User: The target is a Deinococcus MmcQ/YjbR family DNA-binding protein: MKLVSELRSMCAAFPGSRETFPFDHQNLVFKVGGEDRDTHNLAGIWKMYAMVNITEDPLRLLVKCDRVRSAALREQFPAIHPAAYFGGHWIFLPLDGTLPGGLVEELLRTSYQVVVTKSLPGRIRERLSAC

The starting minibinder is: GRKKKIMRLVKEIIKLLKKVMARKDDVAIEAFYNMLSKAKTVEDLMEEDNQNFLGFMAEYLSKKKDPTYKKIFKTLVEAMKEMEAL

Here is the predicted structure of the unmutated complex.
Amino acid sequence: MKLVSELRSMCAAFPGSRETFPFDHQNLVFKVGGEDRDTHNLAGIWKMYAMVNITEDPLRLLVKCDRVRSAALREQFPAIHPAAYFGGHWIFLPLDGTLPGGLVEELLRTSYQVVVTKSLPGRIRERLSAC
Amino acid sequence: GRKKKIMRLVKEIIKLLKKVMARKDDVAIEAFYNMLSKAKTVEDLMEEDNQNFLGFMAEYLSKKKDPTYKKIFKTLVEAMKEMEAL
Repeated sequence: MKLVSELRSMCAAFPGSRETFPFDHQNLVFKVGGEDRDTHNLAGIWKMYAMVNITEDPLRLLVKCDRVRSAALREQFPAIHPAAYFGGHWIFLPLDGTLPGGLVEELLRTSYQVVVTKSLPGRIRERLSAC
Repeated sequence: GRKKKIMRLVKEIIKLLKKVMARKDDVAIEAFYNMLSKAKTVEDLMEEDNQNFLGFMAEYLSKKKDPTYKKIFKTLVEAMKEMEAL
């Protein structure tokens, strides 16, 4: 995983996944969610599970990762850094080929799953499971 | 207390954001101003989406040379440290 096109292709396959540039024209956010008809919120409930600044070289992928696993990963792979200004459970992955094959993809999928499980209302999560 | 200090720091950030918006078009600054202006309480800021936005803005501002951006950055980091202590 080294290219924005590869990230977009993988994320587009996740159920309920969308992408947006919510802050500027450089920071691509991948979010998961859906409409919340029960509260009349047609814009929906959407939670970020990954972000990349598409102008960085090499790219750095921001993903959500449990604190215990994050500590173990950073000890094994010094190129994985805590995201200093993102609360608790976020790490930066360099997309420069220095990480083992498949690790970025694994951590991206795990971030999606954690956000679906921990951050979405059950009614939206259940709808995603039915797809 | 701590919540009152956090909201005072947010009001300072809003004033500084207005100063930047008066002299340059910066989409991230405008979005930050809108988010902070909507937040009525510390509990609003503690919502995960807002915490993620604060993290993005701190990262964005940490690389800026402009003196007003640096003031916003210092004040934001102070507010975030106070929120962590809650």

Where do they meet?

Model: Mostly along binder helix 4. Its Glu48, Asp49 and Glu59 pair with target Lys64, Lys47 and Arg60, respectively, while its Phe53 and Phe56 lie against target Phe23. Binder helices 4 and 5 both touch Tyr85, on a target loop. All structures and effects on binding here are computed, so they are plausible guesses rather than measurements. Each design is built on and compared with the best so far, the incumbent.

User: Would you expect Gly55Met with Glu59Trp to destabilise the complex?

Model: Yes, it is predicted to be greatly destabilised. In helix 4, Gly55 grazes target Tyr85 and Phe86, while Glu59 forms a salt bridge with target Arg60 and touches Tyr85. The variant has no reliable bound structure. Crowding or the lost charge could be responsible.

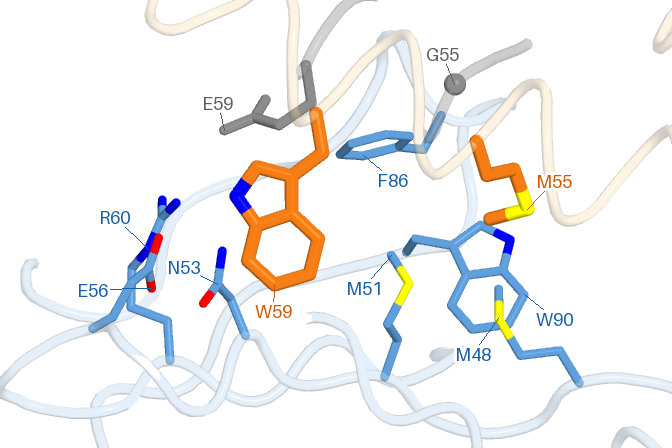
Gly55Met and Glu59Trp, with old side chains gray, new ones orange, and target residues including Arg60 and Phe86 blue. These views use one predicted model apiece and draw its polar contacts as dashes; some don't hold up in repeat predictions, and the text doesn't count them.

User: Do Asp49Met and Phe73Tyr make this binder stickier?

Model: No, far less sticky in the prediction, with no convincing placement. Methionine cannot keep Asp49's salt bridge to target Lys47, and tyrosine adds a hydroxyl where helix 5 meets target Tyr85. Either might do the damage.

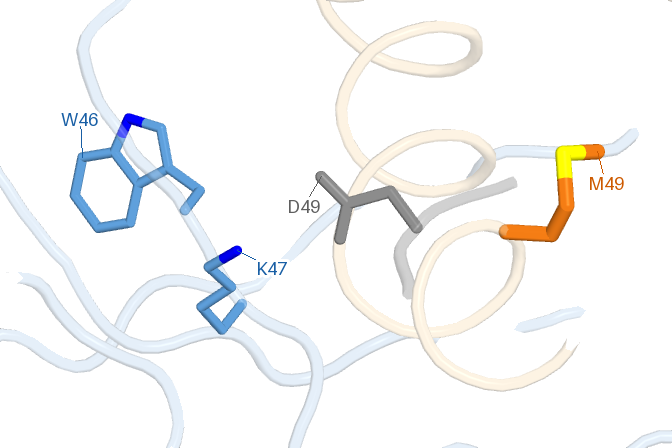
Asp49Met beside target Trp46 and Lys47.

User: Tighter or looser binding after Ala58Gly?

Model: Much tighter, as modelled, and this becomes the incumbent. Ala58 in helix 4 rests against target Tyr85, whereas glycine hardly reaches it. Binder Phe56 also loses contact with target Met51. Glycine usually costs helix stability, but removing the methyl may let the tyrosine ring settle more comfortably.

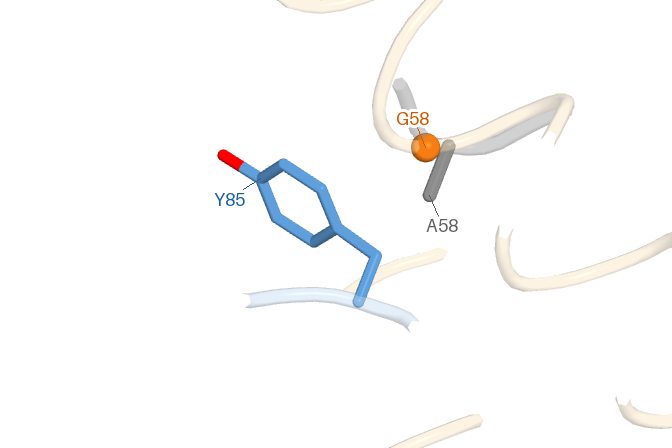
Ala58Gly beside target Tyr85.

User: Gly58Leu: good idea or bad idea for binding?

Model: Bad idea; predicted binding drops sharply. Glycine's light touch on target Tyr85 gives way to an uncertain binding arrangement. Leucine probably takes up space that the ring needs.

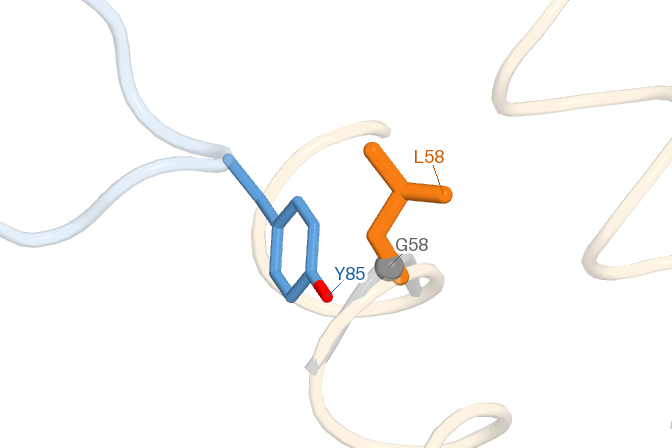
Gly58Leu beside target Tyr85.

User: Is binding gained or reduced with Asn52Met and Gly58Val?

Model: Greatly reduced, by prediction. Asn52 in helix 4 lies against target Met48, but the variant's contacts cannot be trusted. A branched valine crowding target Tyr85 would fit the leucine result, though methionine may contribute.

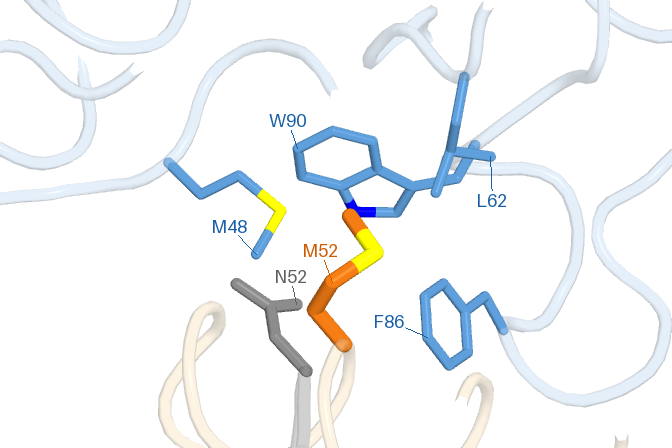
Asn52Met among target Met48, Leu62, Phe86 and Trp90.

User: Does Gly58Asn leave affinity intact?

Model: No, computed affinity falls steeply, and the binder finds no dependable position. Polar asparagine, like alanine and leucine, fares worse than glycine, suggesting that size is the problem beside target Tyr85.

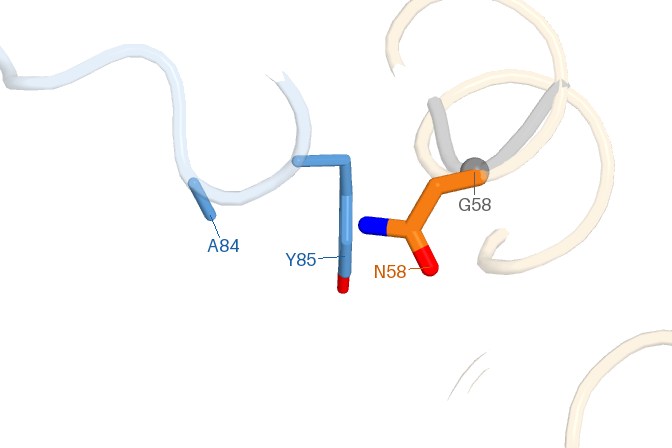
Gly58Asn laid onto the earlier design's pose, near target Ala84 and Tyr85.

User: Would you expect Glu48Arg to destabilise the complex?

Model: Yes, severe destabilisation is expected. Glu48 in helix 4 makes a salt bridge to target Lys64 and a hydrogen bond to target Ser119. No credible complex emerges with arginine, plausibly because reversing the charge turns attraction into repulsion.

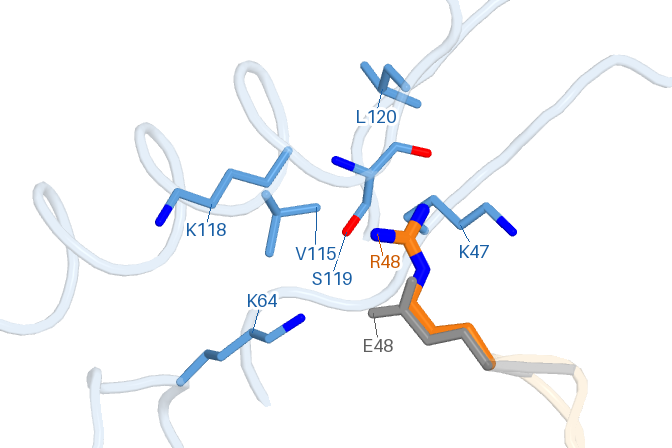
Glu48Arg laid onto the earlier design's pose, near target Lys47, Lys64, Lys118 and Ser119.

User: Does Asn52Asp make the binder stickier?

Model: No, it is modelled as about equally sticky, so Asn52 stays. The similarly shaped aspartate keeps the contact with target Met48. Binder Glu48 gains a salt bridge to target Lys47, without evident net benefit.

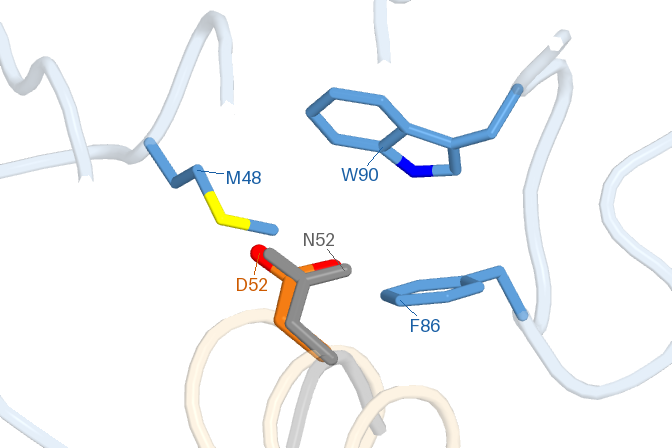
Asn52Asp with target Met48, Phe86 and Trp90.

User: Tighter or looser after Phe56Asn?

Model: Far looser, the prediction says. Phe56 in helix 4 presses against target Phe23 and Asn27, and with asparagine the binder's placement becomes doubtful. A small amide probably cannot replace the ring's broad hydrophobic surface.

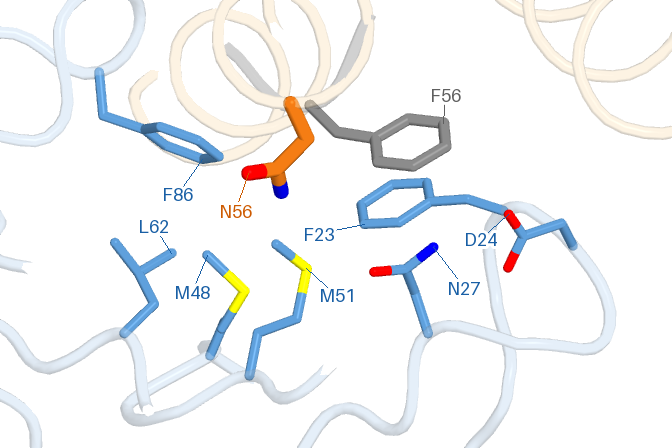
Phe56Asn laid onto the earlier design's pose, near target Phe23, Asn27 and Met51.

User: Lys18Arg with Asp49Asn: good idea or bad idea for binding?

Model: Good idea; predicted affinity rises, and both join Gly58 in the incumbent. Position 49 trades its salt bridge with target Lys47 for a hydrogen bond to the backbone of target Trp46. Binder Glu47 now pairs with that lysine, and binder Val27 reaches target Asp24 and His25. Position 18, in helix 1, makes no lasting contact either way, so Asn49 seems the likelier cause, although neither substitution is tested alone.

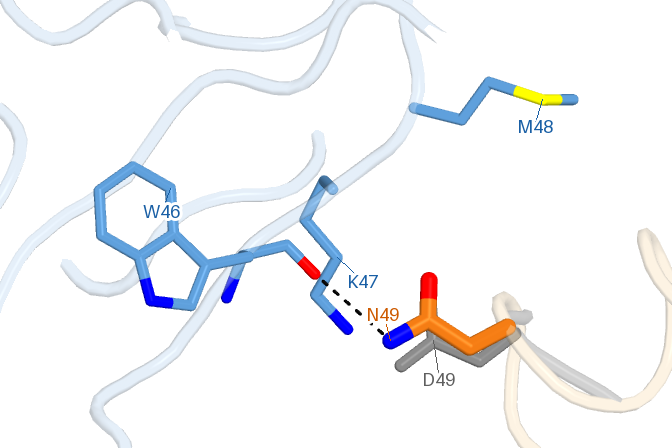
Asp49Asn beside target Trp46, Lys47 and Met48.

User: Is binding gained or reduced with Gly55Trp and Phe56Met?

Model: Heavily reduced in the model, leaving no trustworthy complex. Tryptophan puts the largest side chain where glycine just brushes target Tyr85 and Phe86, while methionine removes the ring that meets target Phe23 and Asn27. A clash, poorer packing or both could explain it.

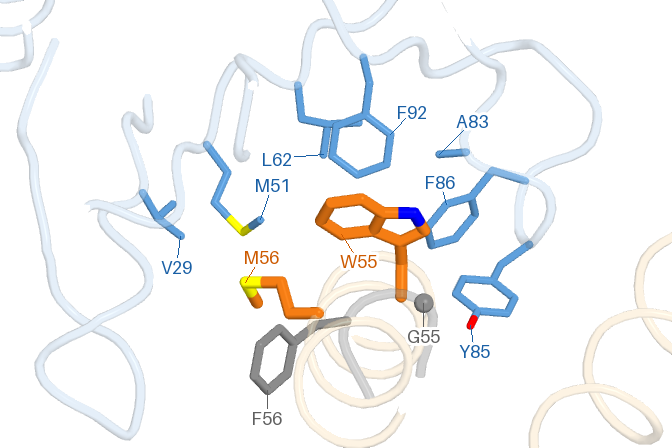
Gly55Trp and Phe56Met among target Met51, Tyr85, Phe86 and Phe92.

User: Do Asn52Gln and Gly55Ala leave affinity intact?

Model: No, a large drop is predicted, and the new contacts are uncertain. Each substitution adds only one carbon, glutamine beside target Met48 and alanine beside target Tyr85 and Phe86. The fit here may be very close, though the blame cannot be assigned to either.

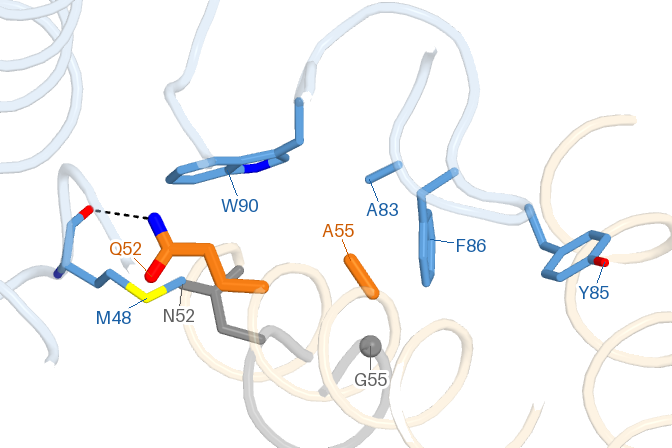
Asn52Gln and Gly55Ala near target Met48, Tyr85, Phe86 and Trp90.

User: Would you expect Lys19Glu to destabilise the complex?

Model: Yes, the computed complex is far less stable. Neither side chain at this helix 1 position steadily touches the target. Elsewhere, binder Val27 loses target Asp24 and His25, and binder Lys63 is no longer near the like charge of target Arg60. These indirect changes do not readily explain so large a loss.

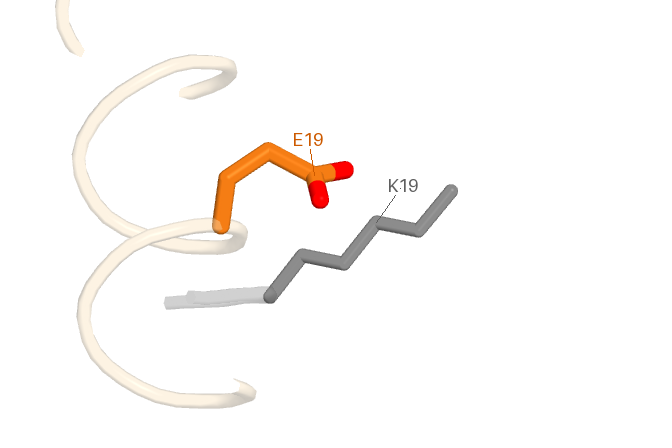
Lys19Glu, with the old binder laid onto the new pose and no target residue close enough to draw.

User: Does Ala31Asn make the binder stickier?

Model: Yes, it is predicted to be stickier, and Asn31 enters the incumbent. Ala31 in helix 2 only skims target Pro22 and Phe23, whereas asparagine forms a hydrogen bond to the Phe23 backbone. That hold on the loop appears to outweigh binder Val27 losing contact with target Asp24.

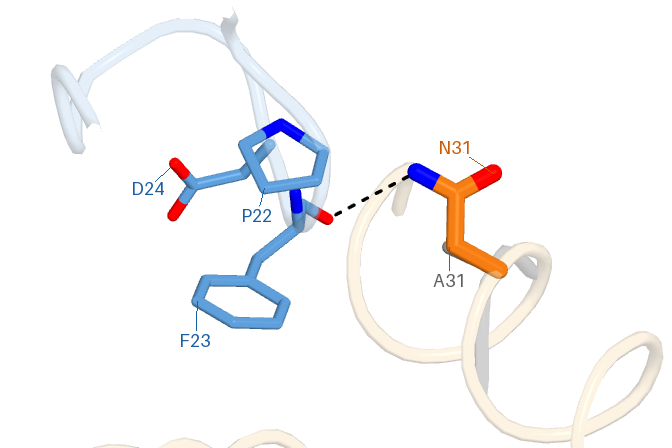
Ala31Asn beside target Pro22, Phe23 and Asp24.

User: Tighter or looser binding after Asn31Val?

Model: Much looser, as computed. Valine rests against target Phe23, but its side chain cannot make the hydrogen bond. Binder Val27 also loses target His25, and binder Met80 loses target Tyr85. With both alanine and valine behind asparagine, the polar bond seems more valuable here than nonpolar contact.

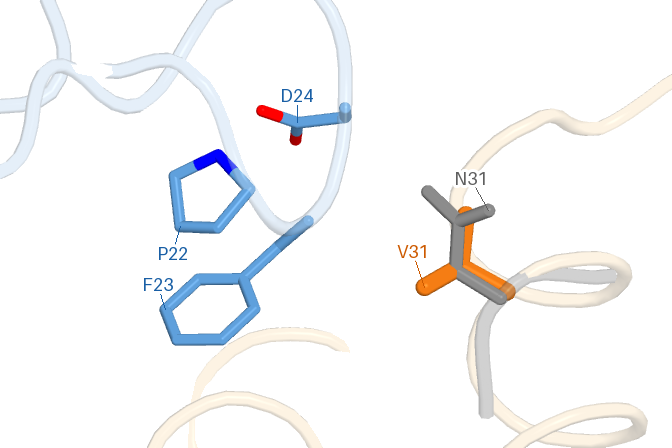
Asn31Val beside target Pro22, Phe23 and Asp24.

User: Is Glu47Leu a good idea or a bad idea for binding?

Model: Neither, really. Predicted binding holds steady, and the incumbent keeps Glu47. This binder loop residue forms a salt bridge with target Lys47, while leucine makes no consistent contact. The bridge apparently adds little, perhaps because water competes for both charges.

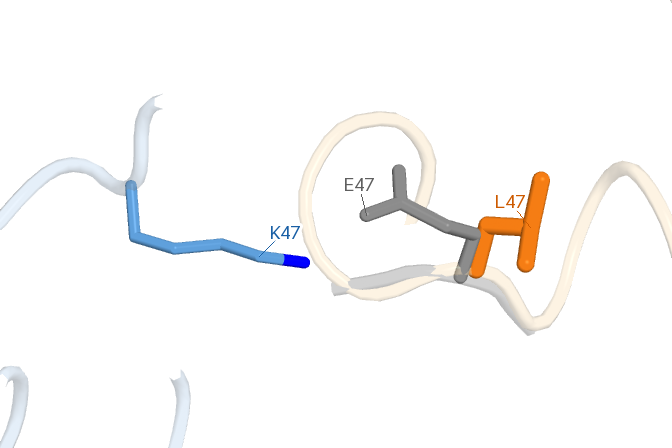
Glu47Leu beside target Lys47.

User: Is binding gained or reduced with Phe56Thr?

Model: Reduced, according to the prediction. In the incumbent, Phe56 touches target Phe23, Asn27 and Met51; threonine keeps Phe23 and Met51 but loses Asn27. Binder Val27 also shifts from target His25 to Asp24. Threonine's methyl may preserve some hydrophobic contact that asparagine cannot, while filling the space less well than a ring.

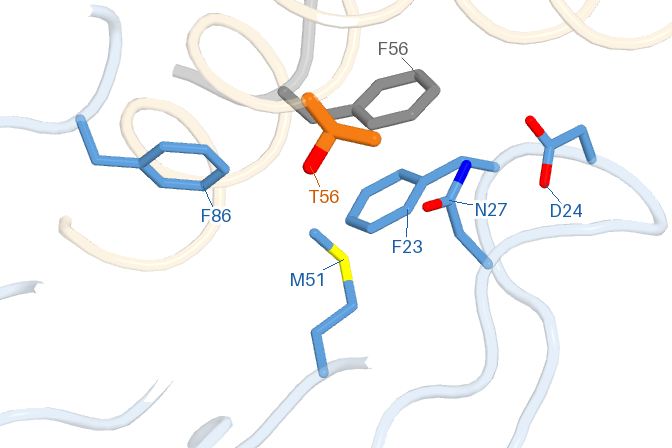
Phe56Thr among target Phe23, Asn27, Met51 and Phe86.

User: Which design is best overall?

Model: The one carrying Lys18Arg, Ala31Asn, Asp49Asn and Ala58Gly. It is predicted to bind far better than the start, with a confidently modelled interface. Its sequence is: GRKKKIMRLVKEIIKLLRKVMARKDDVAIENFYNMLSKAKTVEDLMEENNQNFLGFMGEYLSKKKDPTYKKIFKTLVEAMKEMEAL

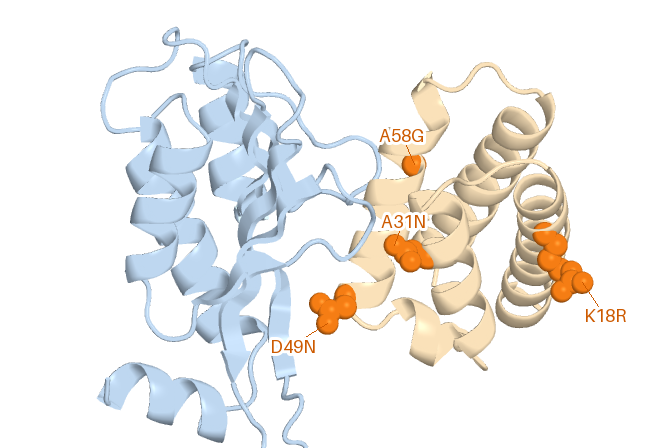
The final complex, with the target pale blue, the binder pale orange, and side chains that differ from the start as orange spheres.

User: What does this target want from a binder?

Model: The predictions favor a helix 4 that leaves room for target Tyr85 and Phe86. That means glycine at binder position 58 and probably at 55, although 55 is only changed alongside other positions. Binder Glu59, Ser62, Phe73, Val77 and Met80 then gather around target Tyr85, with Glu59 also pairing with target Arg60.

They also favor an aromatic ring at binder position 56, joining Phe53 against target Phe23, and an acidic residue at 48, facing target Lys64 and Ser119. Asparagine suits position 31 and probably 49, where it bonds to the target's backbone. Position 52 takes asparagine or aspartate about equally well, and the salt bridge from binder Glu47 appears dispensable.

They disfavor added bulk at the two glycines, small polar replacements for Phe56, valine at 31, and charge reversal at Glu48 or Lys19, even though that lysine has no lasting contact with the target.